Researcher: The target is a T9SS C-terminal target domain-containing protein from bacteria: MLSVKPISENIPNEFQLYQNYPNPFNPSTEIKFSIPNDVHVNIRIYNLTGEEVLTLLDEDKTTGYYSIIFEGSNFASGVYFYKLEAGSFSDVKKMVLIK

The starting binder is a nanobody, numbered sequentially along its chain: QVQLQESGGGLVMTGGSLRLSCAVSGRTRSIQAMAWFRQAPGKEREFVSGMNLYGGSTYSADSVKDRFTISRDKTKNTVYLQMNSLKPEDTAVYYCAASLLGLWGGRHRPGKYDYWGQGTQVTVSS

Modelled complex:
Amino acid sequence: MLSVKPISENIPNEFQLYQNYPNPFNPSTEIKFSIPNDVHVNIRIYNLTGEEVLTLLDEDKTTGYYSIIFEGSNFASGVYFYKLEAGSFSDVKKMVLIK
Amino acid sequence: QVQLQESGGGLVMTGGSLRLSCAVSGRTRSIQAMAWFRQAPGKEREFVSGMNLYGGSTYSADSVKDRFTISRDKTKNTVYLQMNSLKPEDTAVYYCAASLLGLWGGRHRPGKYDYWGQGTQVTVSS
């Protein structure tokens, strides 16, 4: 059996923020993202009114495919948004906490 | 403030077995992935085996996947590397590494890991 996957296929070609899984969630969910170069990465959680309720990640990261767990035990059931900011890239997605 | 401490290295004969341990202390709840790397003299540090702690999935380099097994003791905050059927080419300093993020691509890259142990020597003799 031959290996056909070169190591470079594990380097992302683009910034991407993925939909969390599971969704809806109780009480935790996994947020996946990718960054194609070394950059400062920020992930913030917002409620329906647009107020920031948590800074989930605020770190310099090298290029890669990453995930982070949002632990919702201390938050009320409802709709939340998570926003990735990385250099000039920005994206936001919705998640639903049902406890 | 996570500290990693390896143990269990030593001298073993070809065909033998060793189990390495990595004790994790400090703010252990922040760690989402762990891995073992090794470095032989004159070579670059290379990935051996790793796991994402959320979900428990494991990954190993092709050269060791049938001989080495990574595991975790949930109660002791300790990650292990069981090394069987050891060969002289397995001789290296073995390092434990931890990431504050889960990794689902590029796990082989040392730069993905935020904390490192000091290493434990494994020497496999003929």
């Amino acid at each position: 059996m031959l290996s056909v996957k070169p190591i470079s296929e594990n380097i992302p070609n683009e910034f991407q923020l993925y939909q969390n899984y599971p969704n809806p969630f109780n009480p935790s969910t996994e947020i996946k993202f990718s960054i194609p170069n070394d950059v400062h990465v920020n992930i913030r959680i917002y409620n329906l009114t647009g107020e920031e309720v948590l800074t989930l990640l605020d770190e310099d990261k090298t290029t890669g495919y990453y995930s982070i767990i949002f632990e919702g035990s201390n938050f009320a059931s409802g709709v939340y948004f998570y926003k990735l900011e990385a250099g000039s890239f920005s994206d936001v997605k919705k998640m639903v906490l049902i406890k | 403030q996570v500290q990693l401490q390896e143990s269990g290295g030593g001298l073993v004969m070809t065909g033998g077995s060793l189990r390495l341990s990595c004790a994790v202390s400090g703010r252990t709840r922040s760690i989402q992935a762990m891995a073992w790397f090794r470095q032989a003299p004159g070579k670059e540090r290379e990935f051996v085996s790793g796991m994402n702690l959320y979900g428990g999935s494991t990954y190993s380099a092709d050269s060791v996947k049938d001989r080495f097994t990574i595991s975790r003791d949930k109660t002791k905050n300790t990650v292990y590397l069981q090394m069987n059927s050891l060969k002289p080419e397995d001789t290296a300093v073995y390092y434990c590494a931890a990431s504050l993020l889960g990794l689902w691509g590029g796990r082989h890259r040392p730069g993905k890991y935020d904390y490192w142990g000091q290493g434990t020597q494994v020497t496999v003799s003929s």

Where do they meet?

Modeller: Mainly along the target's strand from Y65 to I69. The binder's CDR3 lies against it, with backbone hydrogen bonds from G102 and W104, and W104 also packs on the target's Y18, K32, Y65, Y66 and S67. CDR1 and CDR2 reach the strand at I69. All the structures and binding changes here are computed, not measured.

Researcher: The starting design is our baseline, and the first trial is G102F. This glycine hydrogen-bonds to the target's S67, backbone to backbone. How does the variant stack up?

Modeller: Behind the baseline in predicted binding, with no reliable placement on the target. Where two backbones pair so closely, there may be no room for a phenyl ring.

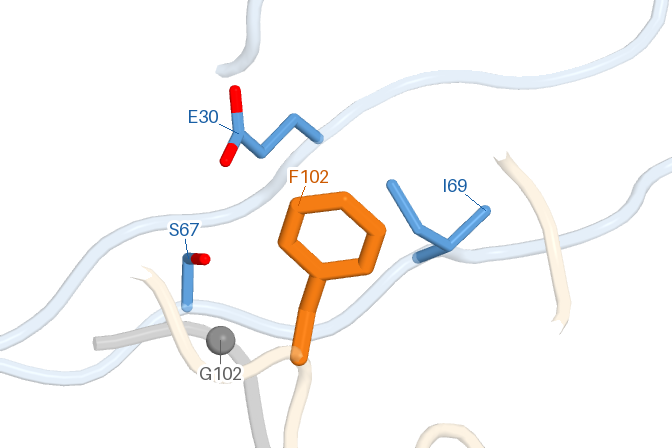
G102F beside the target's E30, S67 and I69, with the old side chain gray, the new one orange and target residues blue. In every panel, a dashed line is a polar contact in that particular model; the description keeps to bonds found in a majority of the models.

Researcher: Next is L101F/G111R. L101 packs against the target's L57, K61, Y66 and I68, while G111 only grazes T62. What does the pair do to affinity?

Modeller: It lowers predicted affinity, and the binding position becomes uncertain. Phenylalanine may fit the largely hydrophobic patch less well than leucine, but the bulky, charged arginine could also be responsible.

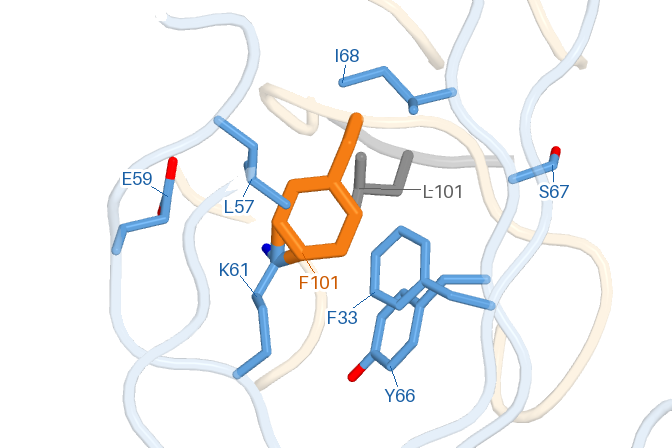
L101F with the target's F33, L57, K61, Y66 and I68.

Researcher: L101F/L103M/G105S changes that same leucine, along with L103, which rests on the target's Y66, and G105, which brushes Y65. Does the binder hold on any differently?

Modeller: Yes, it is predicted to lose hold, and no dependable pose emerges. The shared L101F is a suspect, though neither trial tests it alone.

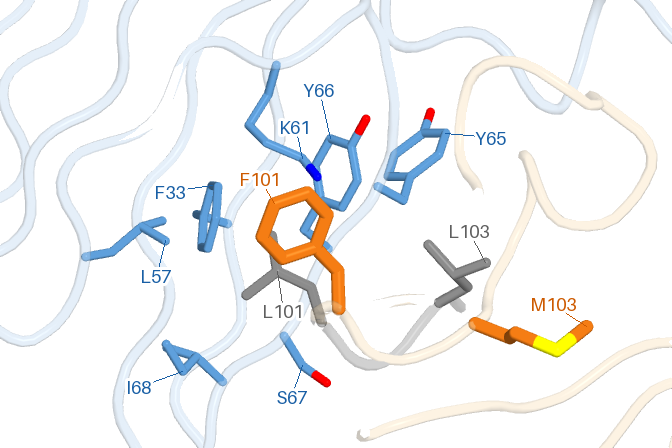
L101F and L103M laid onto the earlier design's pose, near the target's L57, Y65, Y66 and I68.

Researcher: G102Y/G105Y puts tyrosines at the glycines next to the target's S67 and Y65. Does binding improve on the baseline?

Modeller: No, predicted binding declines, and the complex is poorly defined. A ring at 102 may again crowd the backbone pairing, which leaves the effect at 105 unknown.

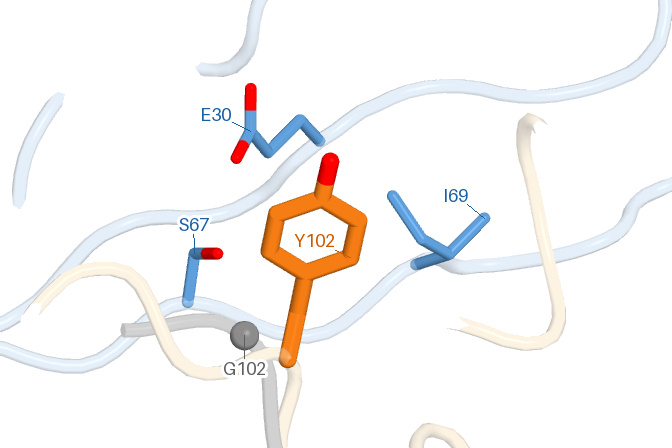
G102Y with the target's E30, S67 and I69.

Researcher: Take L101K alone, replacing the leucine that contacts the target's L57, K61, Y66 and I68. Would you expect it to destabilise the complex?

Modeller: Yes, the complex is predicted to be less stable, with no trustworthy arrangement. Lysine probably brings a charge into a greasy patch, and close to the target's own positive K61.

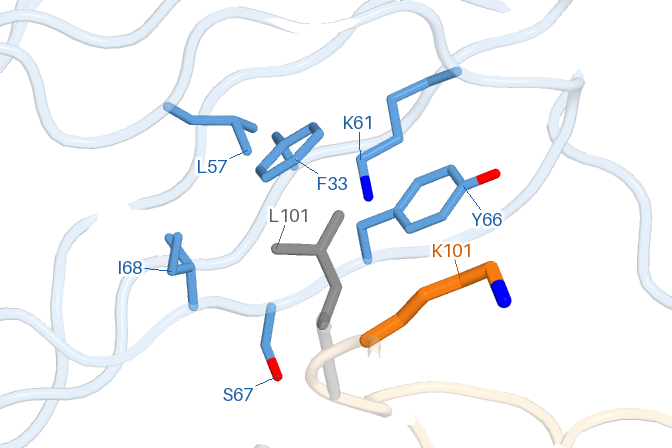
L101K among the target's F33, L57, K61, Y66 and I68.

Researcher: Now Q32R/G102P. The binder's Q32, in CDR1, packs on the target's I68 and I69 and hydrogen-bonds to the I69 backbone, while G102 pairs with S67. Does the variant bind less or more avidly?

Modeller: Less avidly, by prediction, and its pose is unresolved. Proline lacks a backbone NH and restricts the chain's shape, so it plausibly disrupts the pairing. The arginine's share can't be separated out.

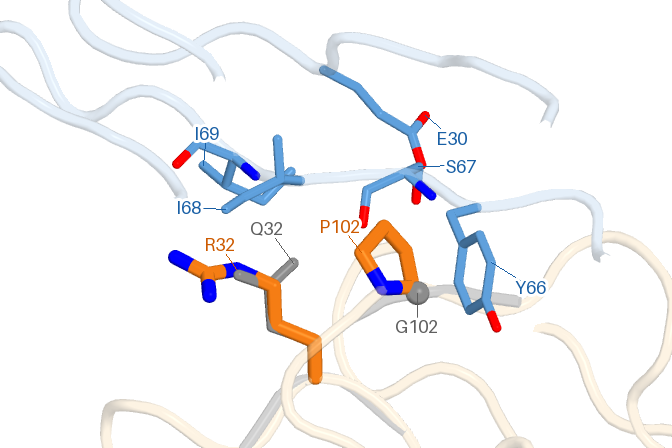
G102P and Q32R laid onto the earlier design's pose, beside the target's E30, S67, I68 and I69.

Researcher: G102N/G106L replaces the partner of the target's S67 and a glycine that lightly touches its N10. How does this compare with the baseline?

Modeller: It falls behind in modelled binding and finds no convincing position. Even a modest polar side chain may be too much at 102, although G106L could contribute.

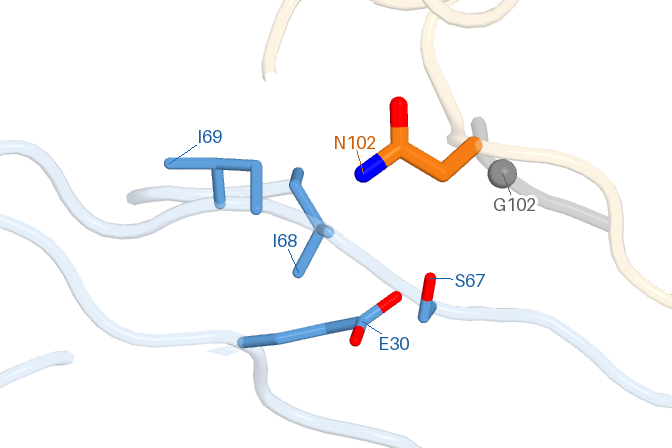
G102N with the target's E30, S67, I68 and I69.

Researcher: G102L/D114N changes the glycine facing the target's S67 and the aspartate that forms a salt bridge with its K61. What happens to affinity?

Modeller: Predicted affinity drops, and the new contacts can't be read reliably. Leucine adds bulk at 102 and asparagine removes the charge that attracts K61, so either could be the cause.

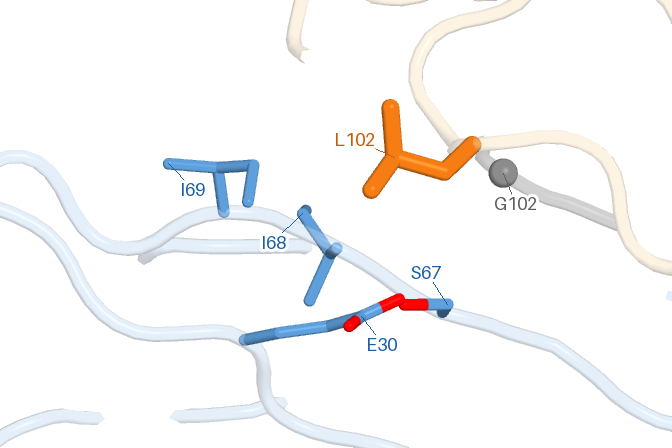
G102L with the target's E30, S67, I68 and I69.

Researcher: In Y54R/L103I/D114Q, the old CDR2 tyrosine packs on the target's I69, L103 on Y66, and D114 pairs with K61. Does the hold change?

Modeller: Yes, the modelled hold weakens, leaving the placement in doubt. Giving up the aromatic contact or the salt bridge could explain it, but no substitution is isolated.

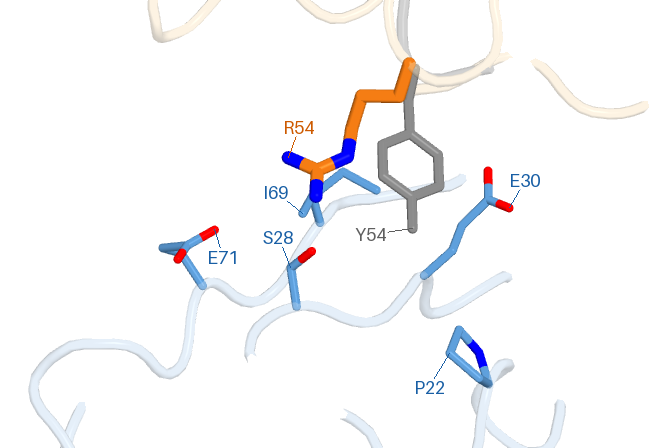
Y54R laid onto the earlier design's pose, near the target's P22, S28, E30 and I69.

Researcher: Next is L103I/R107E. L103 lies on the target's Y66, and R107 has no lasting contact with the target. Is binding any better?

Modeller: Yes, predicted binding improves, and this becomes the baseline. I103 keeps the packing on Y66, and E107 now rests against the target's N10. That added contact or the charge reversal may help, though the credit belongs to the pair. Isoleucine is evidently acceptable at 103, which points to the other substitutions in the previous trial.

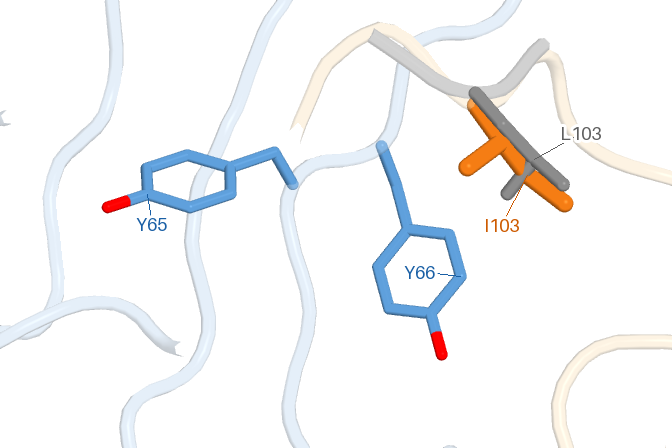
L103I against the target's Y65 and Y66.

Researcher: On that baseline, consider G102K, at the glycine bonded to the target's S67 backbone. Would it destabilise the complex?

Modeller: Yes, a large loss of stability is predicted, with no credible pose. Aromatic, aliphatic, polar and charged replacements have all come with declines, which suggests the site needs glycine's small size or backbone freedom.

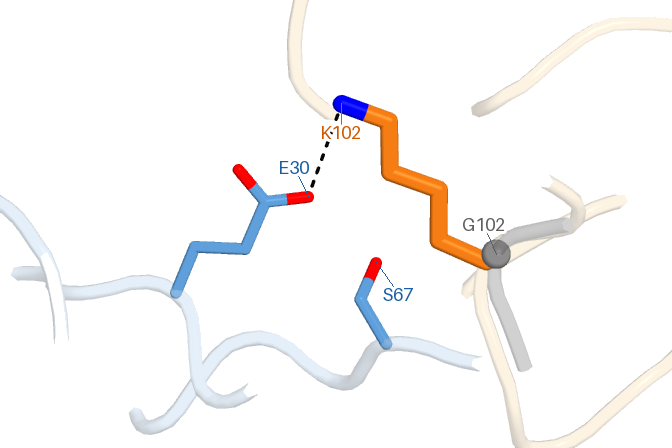
G102K with the target's E30 and S67.

Researcher: Then Y54V/G105F/G111S. In this baseline Y54 packs on the target's E30 and I69, G105 skims E9 and Y65, and G111 skims T62. Less avid or more?

Modeller: Far less avid in the prediction, and the binder has no clear placement. Valine may be too short to replace the tyrosine's packing, and phenylalanine may distort the loop beside W104. The individual effects remain unknown.

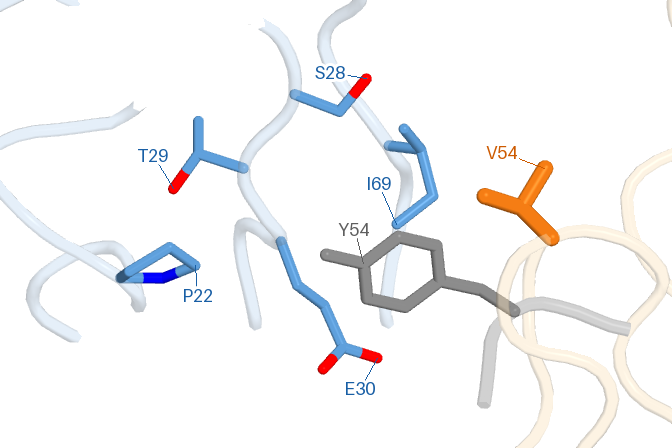
Y54V near the target's P22, S28, E30 and I69.

Researcher: How does L101T/R109L/D114F stack up? L101 currently contacts the target's F33, L57, K61, Y66 and I68. R109 hydrogen-bonds to the T63 backbone, and D114 bridges to K61.

Modeller: Far behind the baseline in predicted binding, without a settled pose. Threonine offers less hydrophobic surface, leucine's side chain can't hydrogen-bond, and phenylalanine can't form a salt bridge. Those losses may add up.

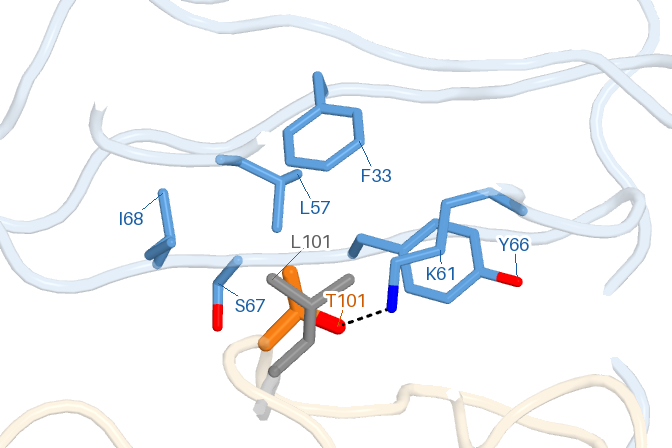
L101T among the target's F33, L57, K61, Y66 and I68.

Researcher: K112Q replaces a CDR3 lysine that packs on the target's Y66. What does it do to affinity?

Modeller: It raises predicted affinity greatly and becomes the baseline. Q112 still packs on Y66. Elsewhere, R109 gains packing on the target's T63 and D114 comes near the like-charged E59, while the binder's Q32 loses contact with I68 and L101 with F33. These mixed shifts don't explain so large a gain. Possibly a neutral side chain sits more easily than a positive one on a face that carries K61.

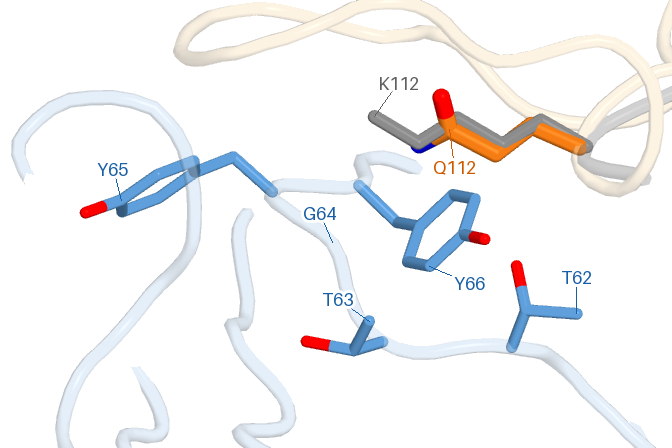
K112Q beside the target's T62, T63, Y65 and Y66.

Researcher: In L100G/H108Y/G111S, the old L100 just reaches the target's E59, H108 makes no steady contact, and G111 grazes T62. Does the binder hold on differently?

Modeller: Yes, it is predicted to hold on better, so all three are carried forward. Neither G100 nor Y108 touches the target consistently, S111 still only grazes T62, and W104 loses its packing on S67. The contacts don't account for the gain, which might come from the loop's shape. G111S also appeared in a much poorer variant, so its own effect is unclear.

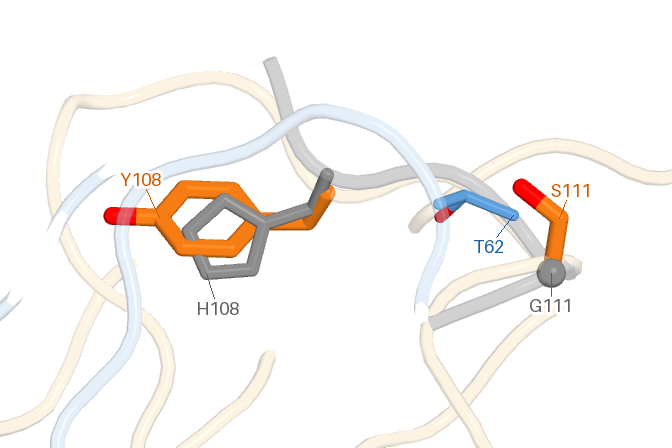
G111S and H108Y, with the target's T62.

Researcher: Now I103K/G105F/D114L. I103 packs on the target's Y66, G105 brushes N10 and Y65, and D114 pairs with K61 while lying near E59. Does binding improve?

Modeller: No, predicted binding declines sharply, and the pose can't be trusted. The variant puts a charge at a hydrophobic contact, adds bulk beside W104 and removes the salt bridge. Any of these could matter.

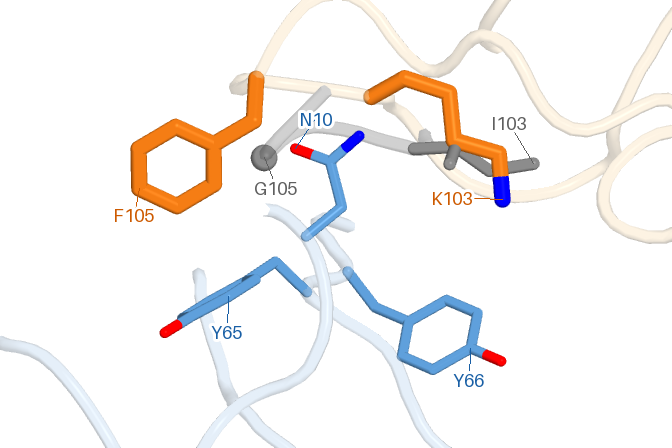
I103K and G105F near the target's N10, Y65 and Y66.

Researcher: Which design comes out best overall?

Modeller: The one carrying L100G/L103I/R107E/H108Y/G111S/K112Q. Its predicted binding is far better than the starting design's, and its interface is modelled with confidence.

Its sequence is: QVQLQESGGGLVMTGGSLRLSCAVSGRTRSIQAMAWFRQAPGKEREFVSGMNLYGGSTYSADSVKDRFTISRDKTKNTVYLQMNSLKPEDTAVYYCAASGLGIWGGEYRPSQYDYWGQGTQVTVSS

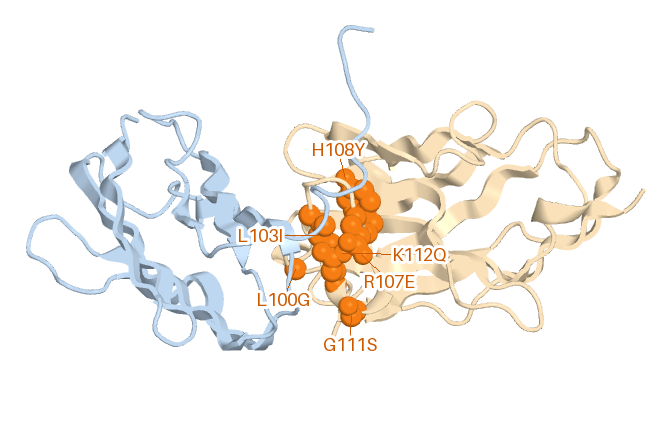
The whole final complex, with the target pale blue, the binder pale orange and side chains that differ from the start as orange spheres.

Researcher: So what does this target want from a binder?

Modeller: The predictions favor a CDR3 that pairs with the target's backbone at Y65 and S67. On the binder, that means glycine at 102, leucine at 101 against the target's L57, K61, Y66 and I68, and an aliphatic residue such as isoleucine at 103 on Y66. W104 packs broadly around the target's Y18, K32, Y65 and Y66, though no trial varies it.

Around that core, they favor neutral glutamine over lysine at 112, the clearest single gain. The best design also has E107 on the target's N10 and I11, R109 hydrogen-bonded to T62 and T63, and D114 paired with K61. The binder's Q32 covers I68 and I69, and Y54 packs on E30 and I69 and hydrogen-bonds to the S28 backbone. Support for these is weaker, because they change only alongside other substitutions.

The clearest things to avoid are a bulky side chain at 102 and a positive charge at 101. Replacing G105, Y54 or D114 also accompanies poorer predicted binding every time, though never in isolation.